The target is 2-C-methyl-D-erythritol 2,4-cyclodiphosphate synthase from Chlamydia trachomatis serovar D.

Target sequence: MTEIPSSFVLPDPEWIYRVGIGQDSHRFLPDEDPKPCILGGIIFENTPGFEANSDGDVVFHAICNAFSSVTHKGILGGLADELLKTKGITDSVVYLQEAVASLKPTQRVSHLAITIEGKRPKLLPQLPSMRKRIAEVLHIPLDSINITATSGEGLTAMGQGYGVQCFCVLTIMEYCRY

Starting minibinder sequence: GKEKVMEDFFFILTAIPETLEDAKAIFRSSAELVEKMLKNKGLSDEEVDAKIRKLVDEIAKEYGLAGQSKDMLLNAVKEFYEEMKKAQ

The two are predicted to dock like this:
Amino acid sequence: MTEIPSSFVLPDPEWIYRVGIGQDSHRFLPDEDPKPCILGGIIFENTPGFEANSDGDVVFHAICNAFSSVTHKGILGGLADELLKTKGITDSVVYLQEAVASLKPTQRVSHLAITIEGKRPKLLPQLPSMRKRIAEVLHIPLDSINITATSGEGLTAMGQGYGVQCFCVLTIMEYCRY
Amino acid sequence: GKEKVMEDFFFILTAIPETLEDAKAIFRSSAELVEKMLKNKGLSDEEVDAKIRKLVDEIAKEYGLAGQSKDMLLNAVKEFYEEMKKAQ
Repeated sequence: MTEIPSSFVLPDPEWIYRVGIGQDSHRFLPDEDPKPCILGGIIFENTPGFEANSDGDVVFHAICNAFSSVTHKGILGGLADELLKTKGITDSVVYLQEAVASLKPTQRVSHLAITIEGKRPKLLPQLPSMRKRIAEVLHIPLDSINITATSGEGLTAMGQGYGVQCFCVLTIMEYCRY
Repeated sequence: GKEKVMEDFFFILTAIPETLEDAKAIFRSSAELVEKMLKNKGLSDEEVDAKIRKLVDEIAKEYGLAGQSKDMLLNAVKEFYEEMKKAQ
């Protein structure tokens, strides 16, 4: 068992790229609701939280869905509900950690491109902190994560302040042999 | 068969350390641990996980593996254990 099989011939490996996309959106609770607003793992003061069974982190949820679009493994639909029911878990960082753990041993994250639409909270001052938090959870360099934010000129319900929407495009590298 | 499982594991290892010689060394250390764990029918899933994580931490320190390279190694050793267990 401790020796490489004598029949093994080292193949000519290559890295291929797979692209995933994920989306999520949540409605704000009333302004007086004490639930914190959490986006990208960052607490935003003076903004109500989201209607959700979890902490409502739209950014982490969009990332989870981007992973699922590559892995074919549902995190938010089934696993998150099970974690809530059996262990009382509402922290979206746990969902994102499960998404990372769902990668095959031959897969790794190459890049994330994230865009957030909303009128509130003020996202721009906290984008560096969000990038840093996401990089920590995914174990990837800061240069592998870009986040943009927009109000969309107020053309949508999100741009008018009723909620926040996030899209995430994810590139996965996969180590393959013929 | 067990030979296929070992070949698949070694293939994954060639993506992780810088050299083929390092991949061979990591294979030997991992195979030794997996063989010992499979002989011990009394190990819980938690004990297996702890032993694998300890080995991966030691290898990562020795070979300078961090971030996703360490994550890949952990996942590869776990899969290797489970597939060898099925092949018993």

None of these binders has been made or assayed, and all structures and binding effects are predictions.

The first variant introduces Phe10Leu in binder helix 1 and Met72Arg and Asn75Arg in helix 4. On the target, the original phenylalanine touches Ile4 and Phe8, the methionine Thr106 and Arg108, and the asparagine Pro105. The variant is a better predicted binder and becomes the running best. Leucine keeps both hydrophobic partners, while binder Arg72 and Arg75 hydrogen-bond to the target backbone at Pro105 and Leu103, respectively. These bonds may outweigh the added positive charge near target Arg108, although no substitution is isolated.

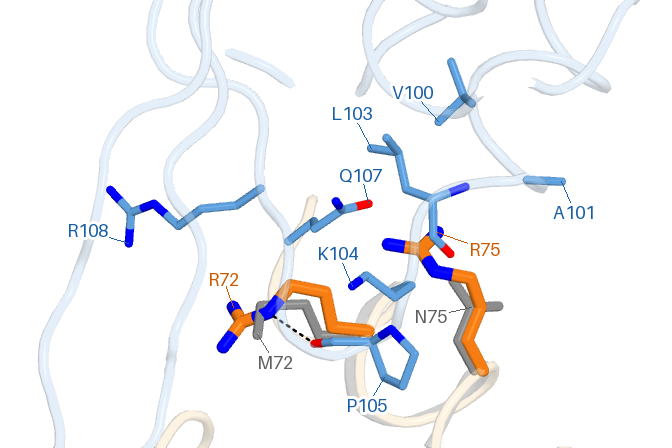
Met72Arg and Asn75Arg near target Leu103, Pro105 and Arg108, with old side chains gray, new ones orange and target residues blue. These views use one predicted model apiece and draw its polar contacts as dashes; the text goes by what most predictions agree on, which may be fewer bonds.

Phe11Trp is next combined with Phe27His and Arg28Met in helix 2. Binder Phe11 lies against target Pro11, Pro13 and Tyr175 through Arg177, Phe27 covers target Ile4 and Pro5, and Arg28 makes only glancing contact. The calculation disfavors the set. Tryptophan trades target Pro13 for Thr106, histidine loses target Pro5, and methionine finds no lasting partner, suggesting that the phenylalanines fit these nonpolar surfaces better.

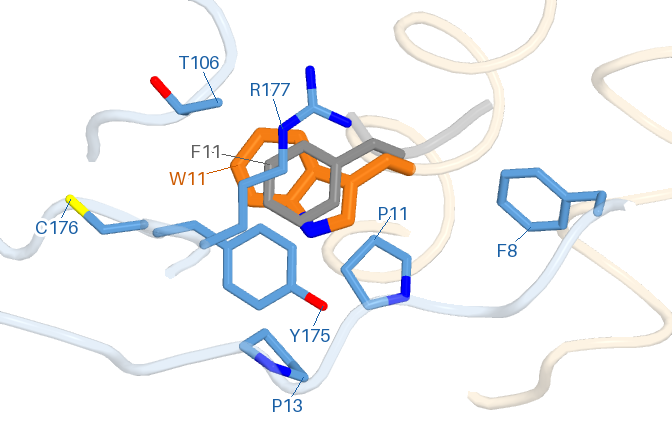
Phe11Trp among target Pro11, Pro13, Thr106 and Tyr175.

Arg72Met, Arg75Lys and Glu79Trp replace both backbone-binding arginines and a glutamate that grazes target Pro105. Together they are expected to hurt. Lysine still bonds to the target backbone, at Val100 and Leu103, but methionine cannot keep the bond to target Pro105, and tryptophan adds bulk without a stable contact. Either could contribute.

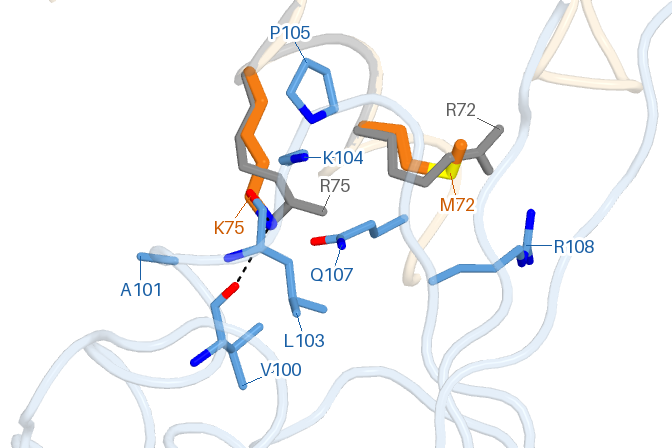
Arg75Lys and Arg72Met beside target Val100, Leu103, Pro105 and Arg108.

Another variant joins Arg72Met to Thr14Val and Glu32Lys. Binder Thr14 hydrogen-bonds to target Tyr175, whereas Glu32 only brushes target Thr2. It scores below the running best. Valine resembles threonine in shape but has no hydroxyl, so the bond to target Tyr175 disappears along with that to Pro105, a plausible source of the decline.

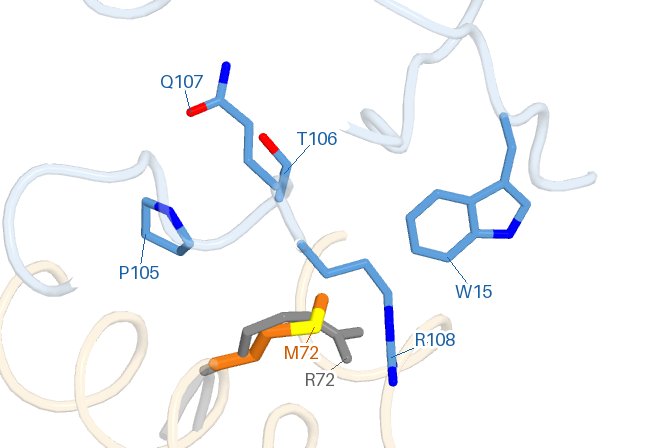
Arg72Met near target Pro105, Thr106 and Arg108.

Phe11Asp, Phe27Val and Gln68Tyr alter both interface phenylalanines and a helix 4 glutamine that rests on target Arg108, Val109 and Ile140 and bonds to the Val109 backbone. The result is a far poorer predicted binder. It cannot be placed reliably on the target, so its contacts are unknown, but a carboxylate in the largely nonpolar site of binder Phe11 would probably be costly.

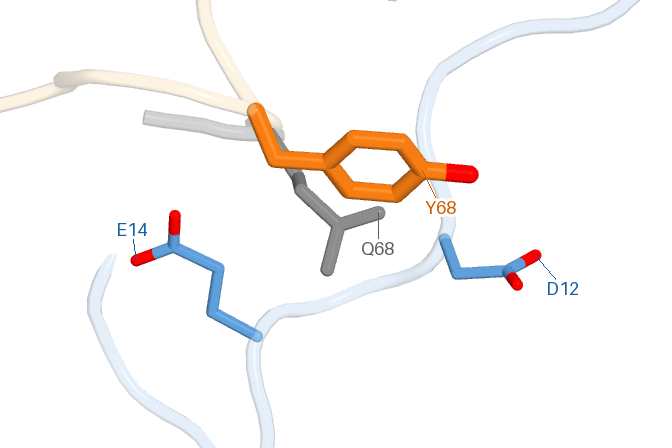
Gln68Tyr near target Asp12 and Glu14, with the old binder laid onto the new pose.

Leu10Val, Phe11Tyr and Gln68Met revisit two of those sites and shorten the leucine that touches target Ile4 and Phe8. The calculation strongly disfavors them and finds no dependable binding arrangement. Tyrosine's hydroxyl may be hard to accommodate, and methionine lacks glutamine's hydrogen-bonding amide, but these effects cannot be separated.

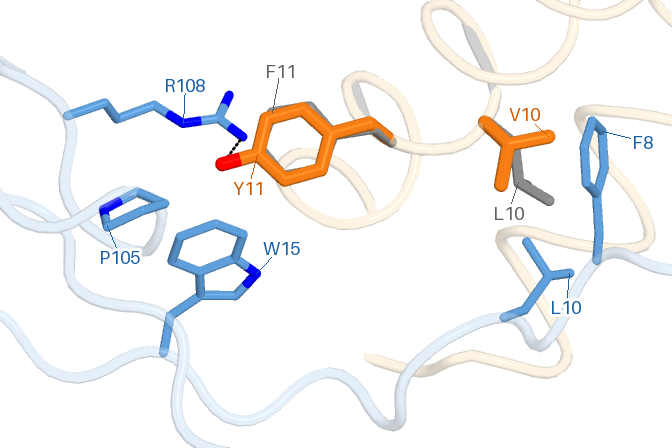
Phe11Tyr and Leu10Val near target Phe8, Leu10 and Trp15, with the old binder superimposed on the new pose.

Of the residues changed by Pro17Ala, Lys24Glu and Glu62Lys, only the lysine consistently meets the target, at Ile4. This variant scores below the running best. Glutamate preserves that contact, while binder Phe11 loses target Pro13 and binder Leu20 loses target Leu10. The contacts of the substituted residues do not explain the result.

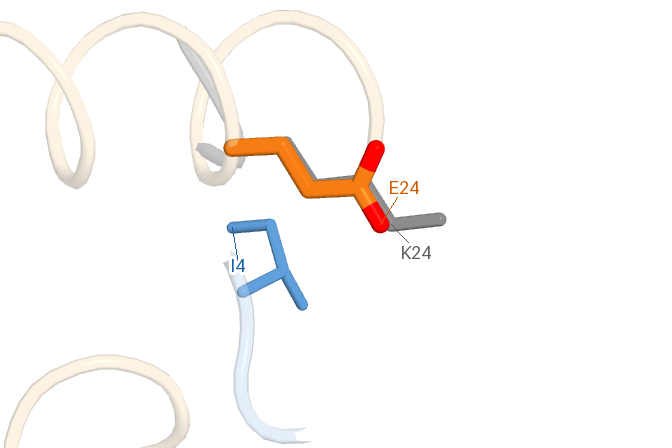
Lys24Glu beside target Ile4.

Arg72Met, Arg75Ala and Glu79Trp return to the face of helix 4 that meets target Ala101, Leu103 and Pro105. The combination is a poorer predicted binder. Alanine and tryptophan both touch target Pro105, and methionine touches target Thr106 and Arg108, but this packing apparently fails to replace the arginines' bonds to the backbone.

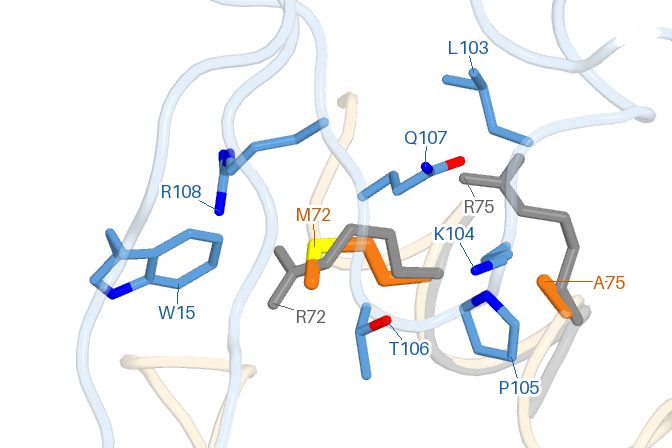
Arg72Met and Arg75Ala near target Leu103, Pro105 and Arg108.

Glu3Leu, Phe27Tyr and Ala31His change residues facing the target's N-terminal segment, where the glutamate bonds to Ser7, the phenylalanine covers Ile4 and Pro5, and the alanine meets Thr2. The variant is probably a poorer predicted binder. Tyrosine and histidine retain the old partners, while leucine exchanges the hydrogen bond for contact with target Pro5, possibly an unprofitable trade.

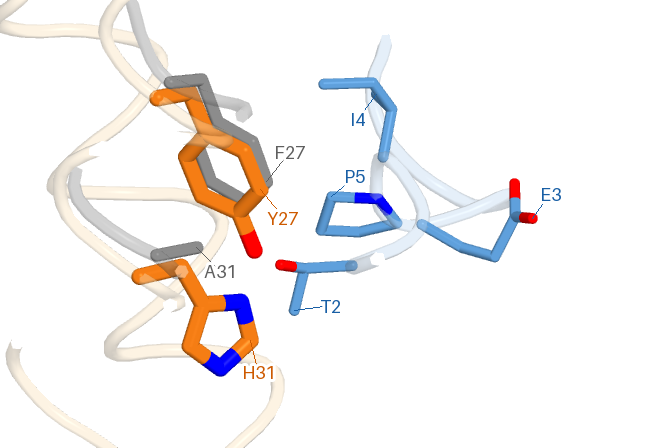
Phe27Tyr and Ala31His along target Thr2 through Pro5.

Lys24Glu, Arg72Met and Arg75Lys are then combined, at positions touching target Ile4, Pro105 and Leu103, respectively. Predicted binding is essentially unchanged, and the running best stays. Lysine bonds to the target backbone at Val100 and Leu103, and methionine lies against target Pro105 and Arg108. Losing binder Arg72 is thus tolerable in some settings, which cautions against blaming it alone for earlier declines.

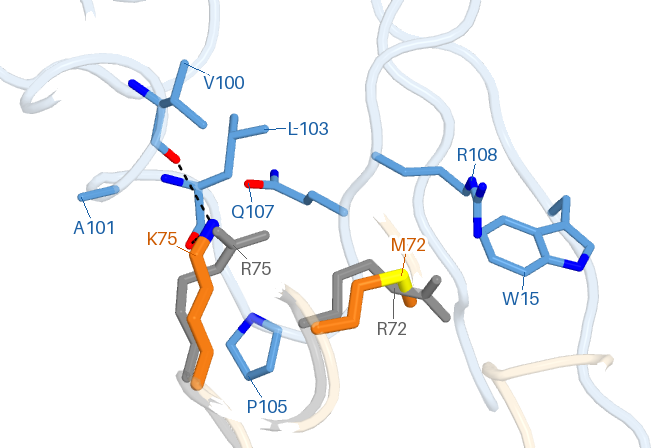
Arg75Lys and Arg72Met with target Val100, Leu103, Pro105 and Arg108.

Met6Gln, Glu32Lys and Ser69Asp affect lightly engaged positions: the methionine skims target Pro5, the glutamate skims target Thr2, and the serine has no regular partner. The calculation favors this variant, and all three substitutions are carried forward. Binder Asp69 forms a salt bridge with target Arg108, Gln6 settles against target Pro5, and Lys32 makes no persistent contact. The new charge pair is an attractive explanation, though it is not tested alone.

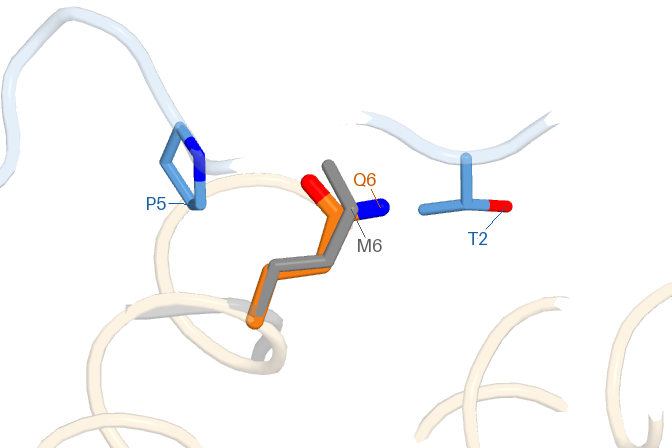
Met6Gln near target Thr2 and Pro5.

Glu35Ser, Gln68Ser and Asp71Ser shorten side chains that hydrogen-bond to target Thr2, the Val109 backbone and His139, respectively. They are expected to hurt greatly, and no credible docking geometry emerges. Serine can also form hydrogen bonds, but probably lacks the reach to preserve these.

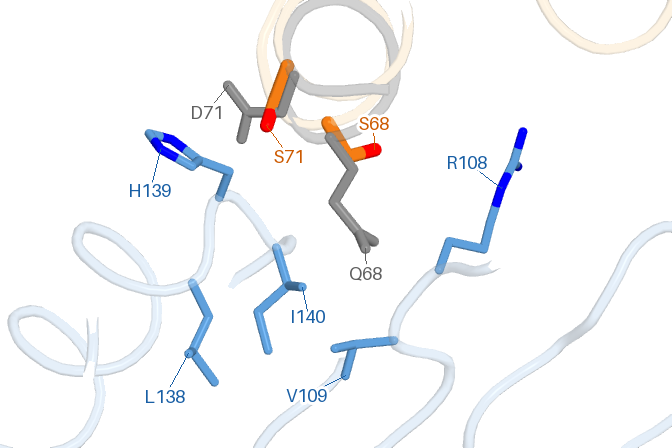
Gln68Ser and Asp71Ser near target Arg108, Val109 and His139.

Lys24Ile and Ala31Val change the residues over target Ile4 and Thr2, while Arg72Gln replaces the arginine that bonds to target Pro105 close to target Arg108. The variant scores slightly above the running best and replaces it. Isoleucine and valine keep the same partners with branched nonpolar side chains. Glutamine retains the backbone bond and adds a hydrogen bond to target Arg108. Relief of charge repulsion may contribute, perhaps offset by losses such as the bond from binder Glu35 to target Thr2.

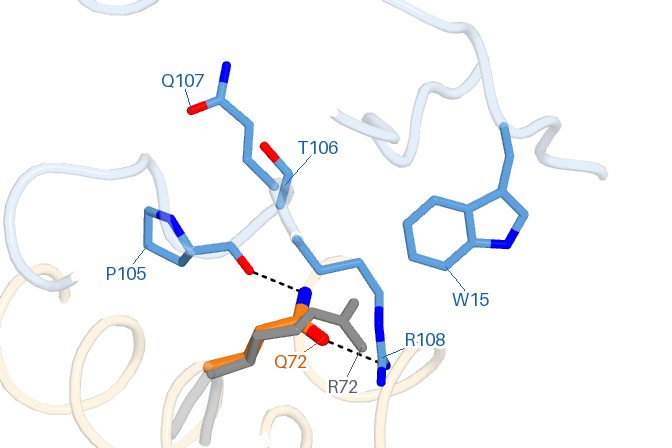
Arg72Gln beside target Pro105 and Arg108.

Arg28Glu, Leu65Phe and Ala76Ser follow. Binder Arg28 now bonds to the backbone of target Thr2, Leu65 sits in a loop without steady target contact, and Ala76 grazes target Pro105. This variant scores far below the running best. Glutamate cannot donate the arginine's hydrogen bond, the other new residues gain no partners, and binder Glu3 loses its bonds to target Ser6. A looser hold on the target's N-terminus is plausible, but may not explain so large a decline.

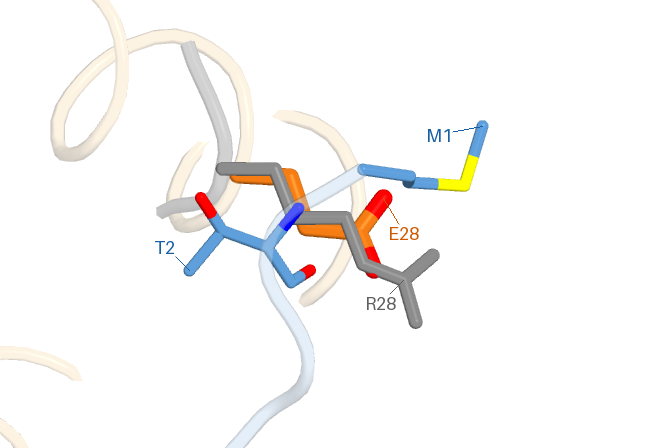
Arg28Glu near target Met1 and Thr2.

Glu7Arg, Lys39Glu and Gln72Met replace a glutamate touching target Pro5, Ser7 and Phe8, a lysine without a stable partner, and the glutamine bridging target Pro105 and Arg108. The calculation shows no clear preference, so none is retained. Arginine preserves the glutamate's contacts despite approaching the like-charged target Arg177, and methionine rests on target Thr106 and Arg108. Packing may here compensate for lost hydrogen bonds.

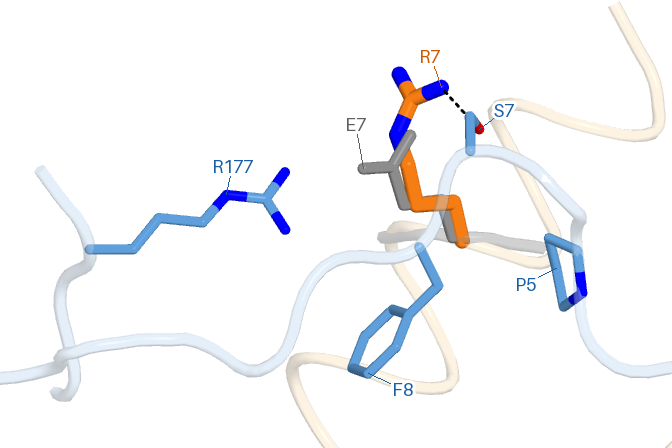
Glu7Arg among target Pro5, Ser7, Phe8 and Arg177.

In Gln6Met, Glu7Lys and Glu79Trp, the outgoing residues respectively touch target Pro5, bond to target Ser7 and lie against target Pro105. These substitutions are expected to hurt. Methionine shifts to target Met1, lysine keeps only target Phe8, and tryptophan gains no new partner. Binder Glu3 also releases target Ser6, so weaker polar contact with this loop may be responsible.

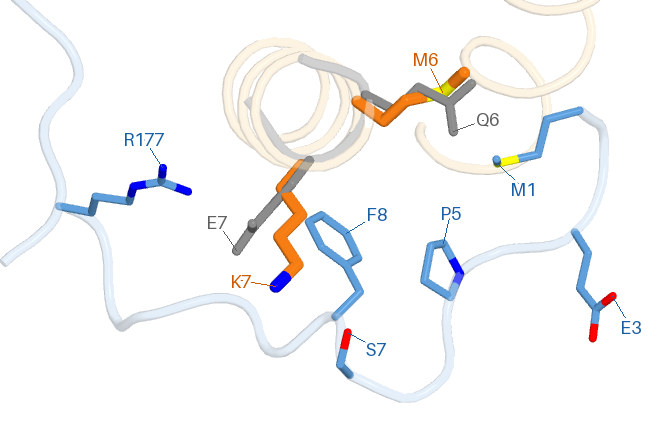
Glu7Lys and Gln6Met near target Met1, Pro5, Ser7 and Phe8.

Leu10Phe, Val31Ala and Arg75Asn restore starting residues. The leucine and valine touch the target's N-terminal segment, and the arginine now bonds to the target backbone at Val100, Leu103, Lys104 and Gln107. The reversion is strongly disfavored by the calculation, leaving the binder's placement uncertain. Asparagine is probably too short to span that network, although the other substitutions may share the cost.

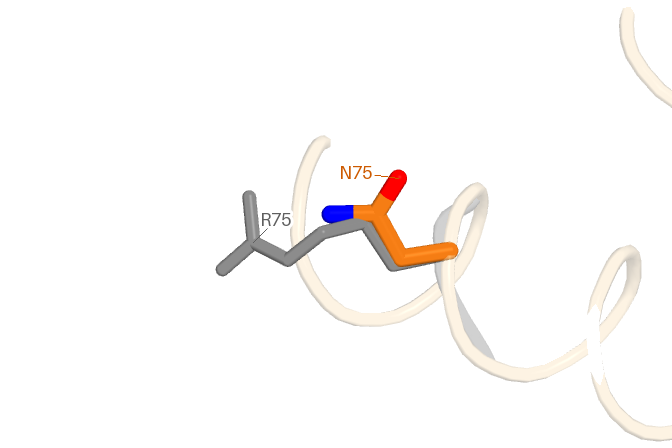
Arg75Asn, with the old binder laid onto the new pose and no target residue close enough to draw.

Ile24Val, Gln68Tyr and Gln72Trp trim the residue over target Ile4 and put aromatic rings in place of the glutamines bonded to target Val109, Pro105 and Arg108. The variant is a much poorer predicted binder, with no trustworthy model of the complex. Bulky rings may fit badly where slender amides reach the backbone. Every variant that replaces binder Gln68 fares similarly, though each also carries other substitutions.

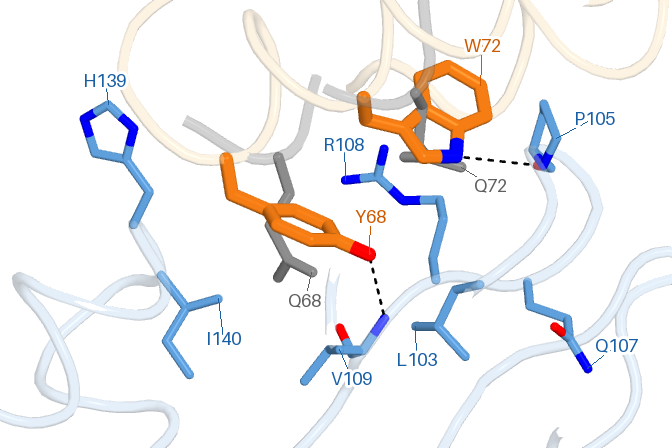
Gln68Tyr and Gln72Trp near target Pro105, Arg108, Val109 and His139.

The best design overall carries Met6Gln, Phe10Leu, Lys24Ile, Ala31Val, Glu32Lys, Ser69Asp, Met72Gln and Asn75Arg relative to the start. It is a far better predicted binder than the starting design, and its interface is modelled with moderate confidence.

Final sequence: GKEKVQEDFLFILTAIPETLEDAIAIFRSSVKLVEKMLKNKGLSDEEVDAKIRKLVDEIAKEYGLAGQDKDQLLRAVKEFYEEMKKAQ

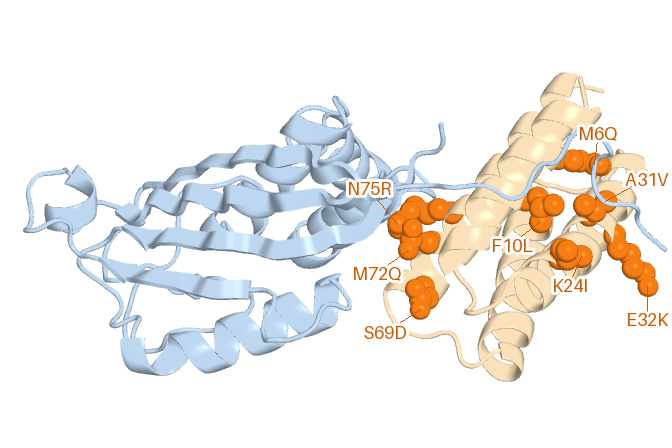
The final complex, with the target pale blue, the binder pale orange and side chains that differ from the start as orange spheres.

The predictions favor a binder that combines fitted nonpolar packing with hydrogen bonds to exposed target backbone. On helices 1 and 2, this means phenylalanine at position 11 against target Pro11, Pro13 and Tyr175, and hydrophobic residues such as Leu10, Ile24 and Phe27 around target Ile4. The favored design also keeps polar links from binder Thr14 to target Tyr175, Asp8 to target Arg177, Glu3 to target Ser6 and Ser7, and Arg28 to target Thr2.

On helix 4, the predictions favor glutamine at position 68 for the backbone of target Val109, aspartate at 71 for target His139, and a long hydrogen-bond donor at 75, arginine or possibly lysine, for the backbone around target Leu103. Target Arg108 is well matched by aspartate at binder position 69 and glutamine at 72, where methionine can also be tolerated. Because substitutions are always made in groups, these preferences remain inferences. The combinations to avoid are those that replace binder Phe11 or Gln68, shorten the side chains that reach the target backbone, reverse the charge at position 28, or put tryptophan at 72 or 79.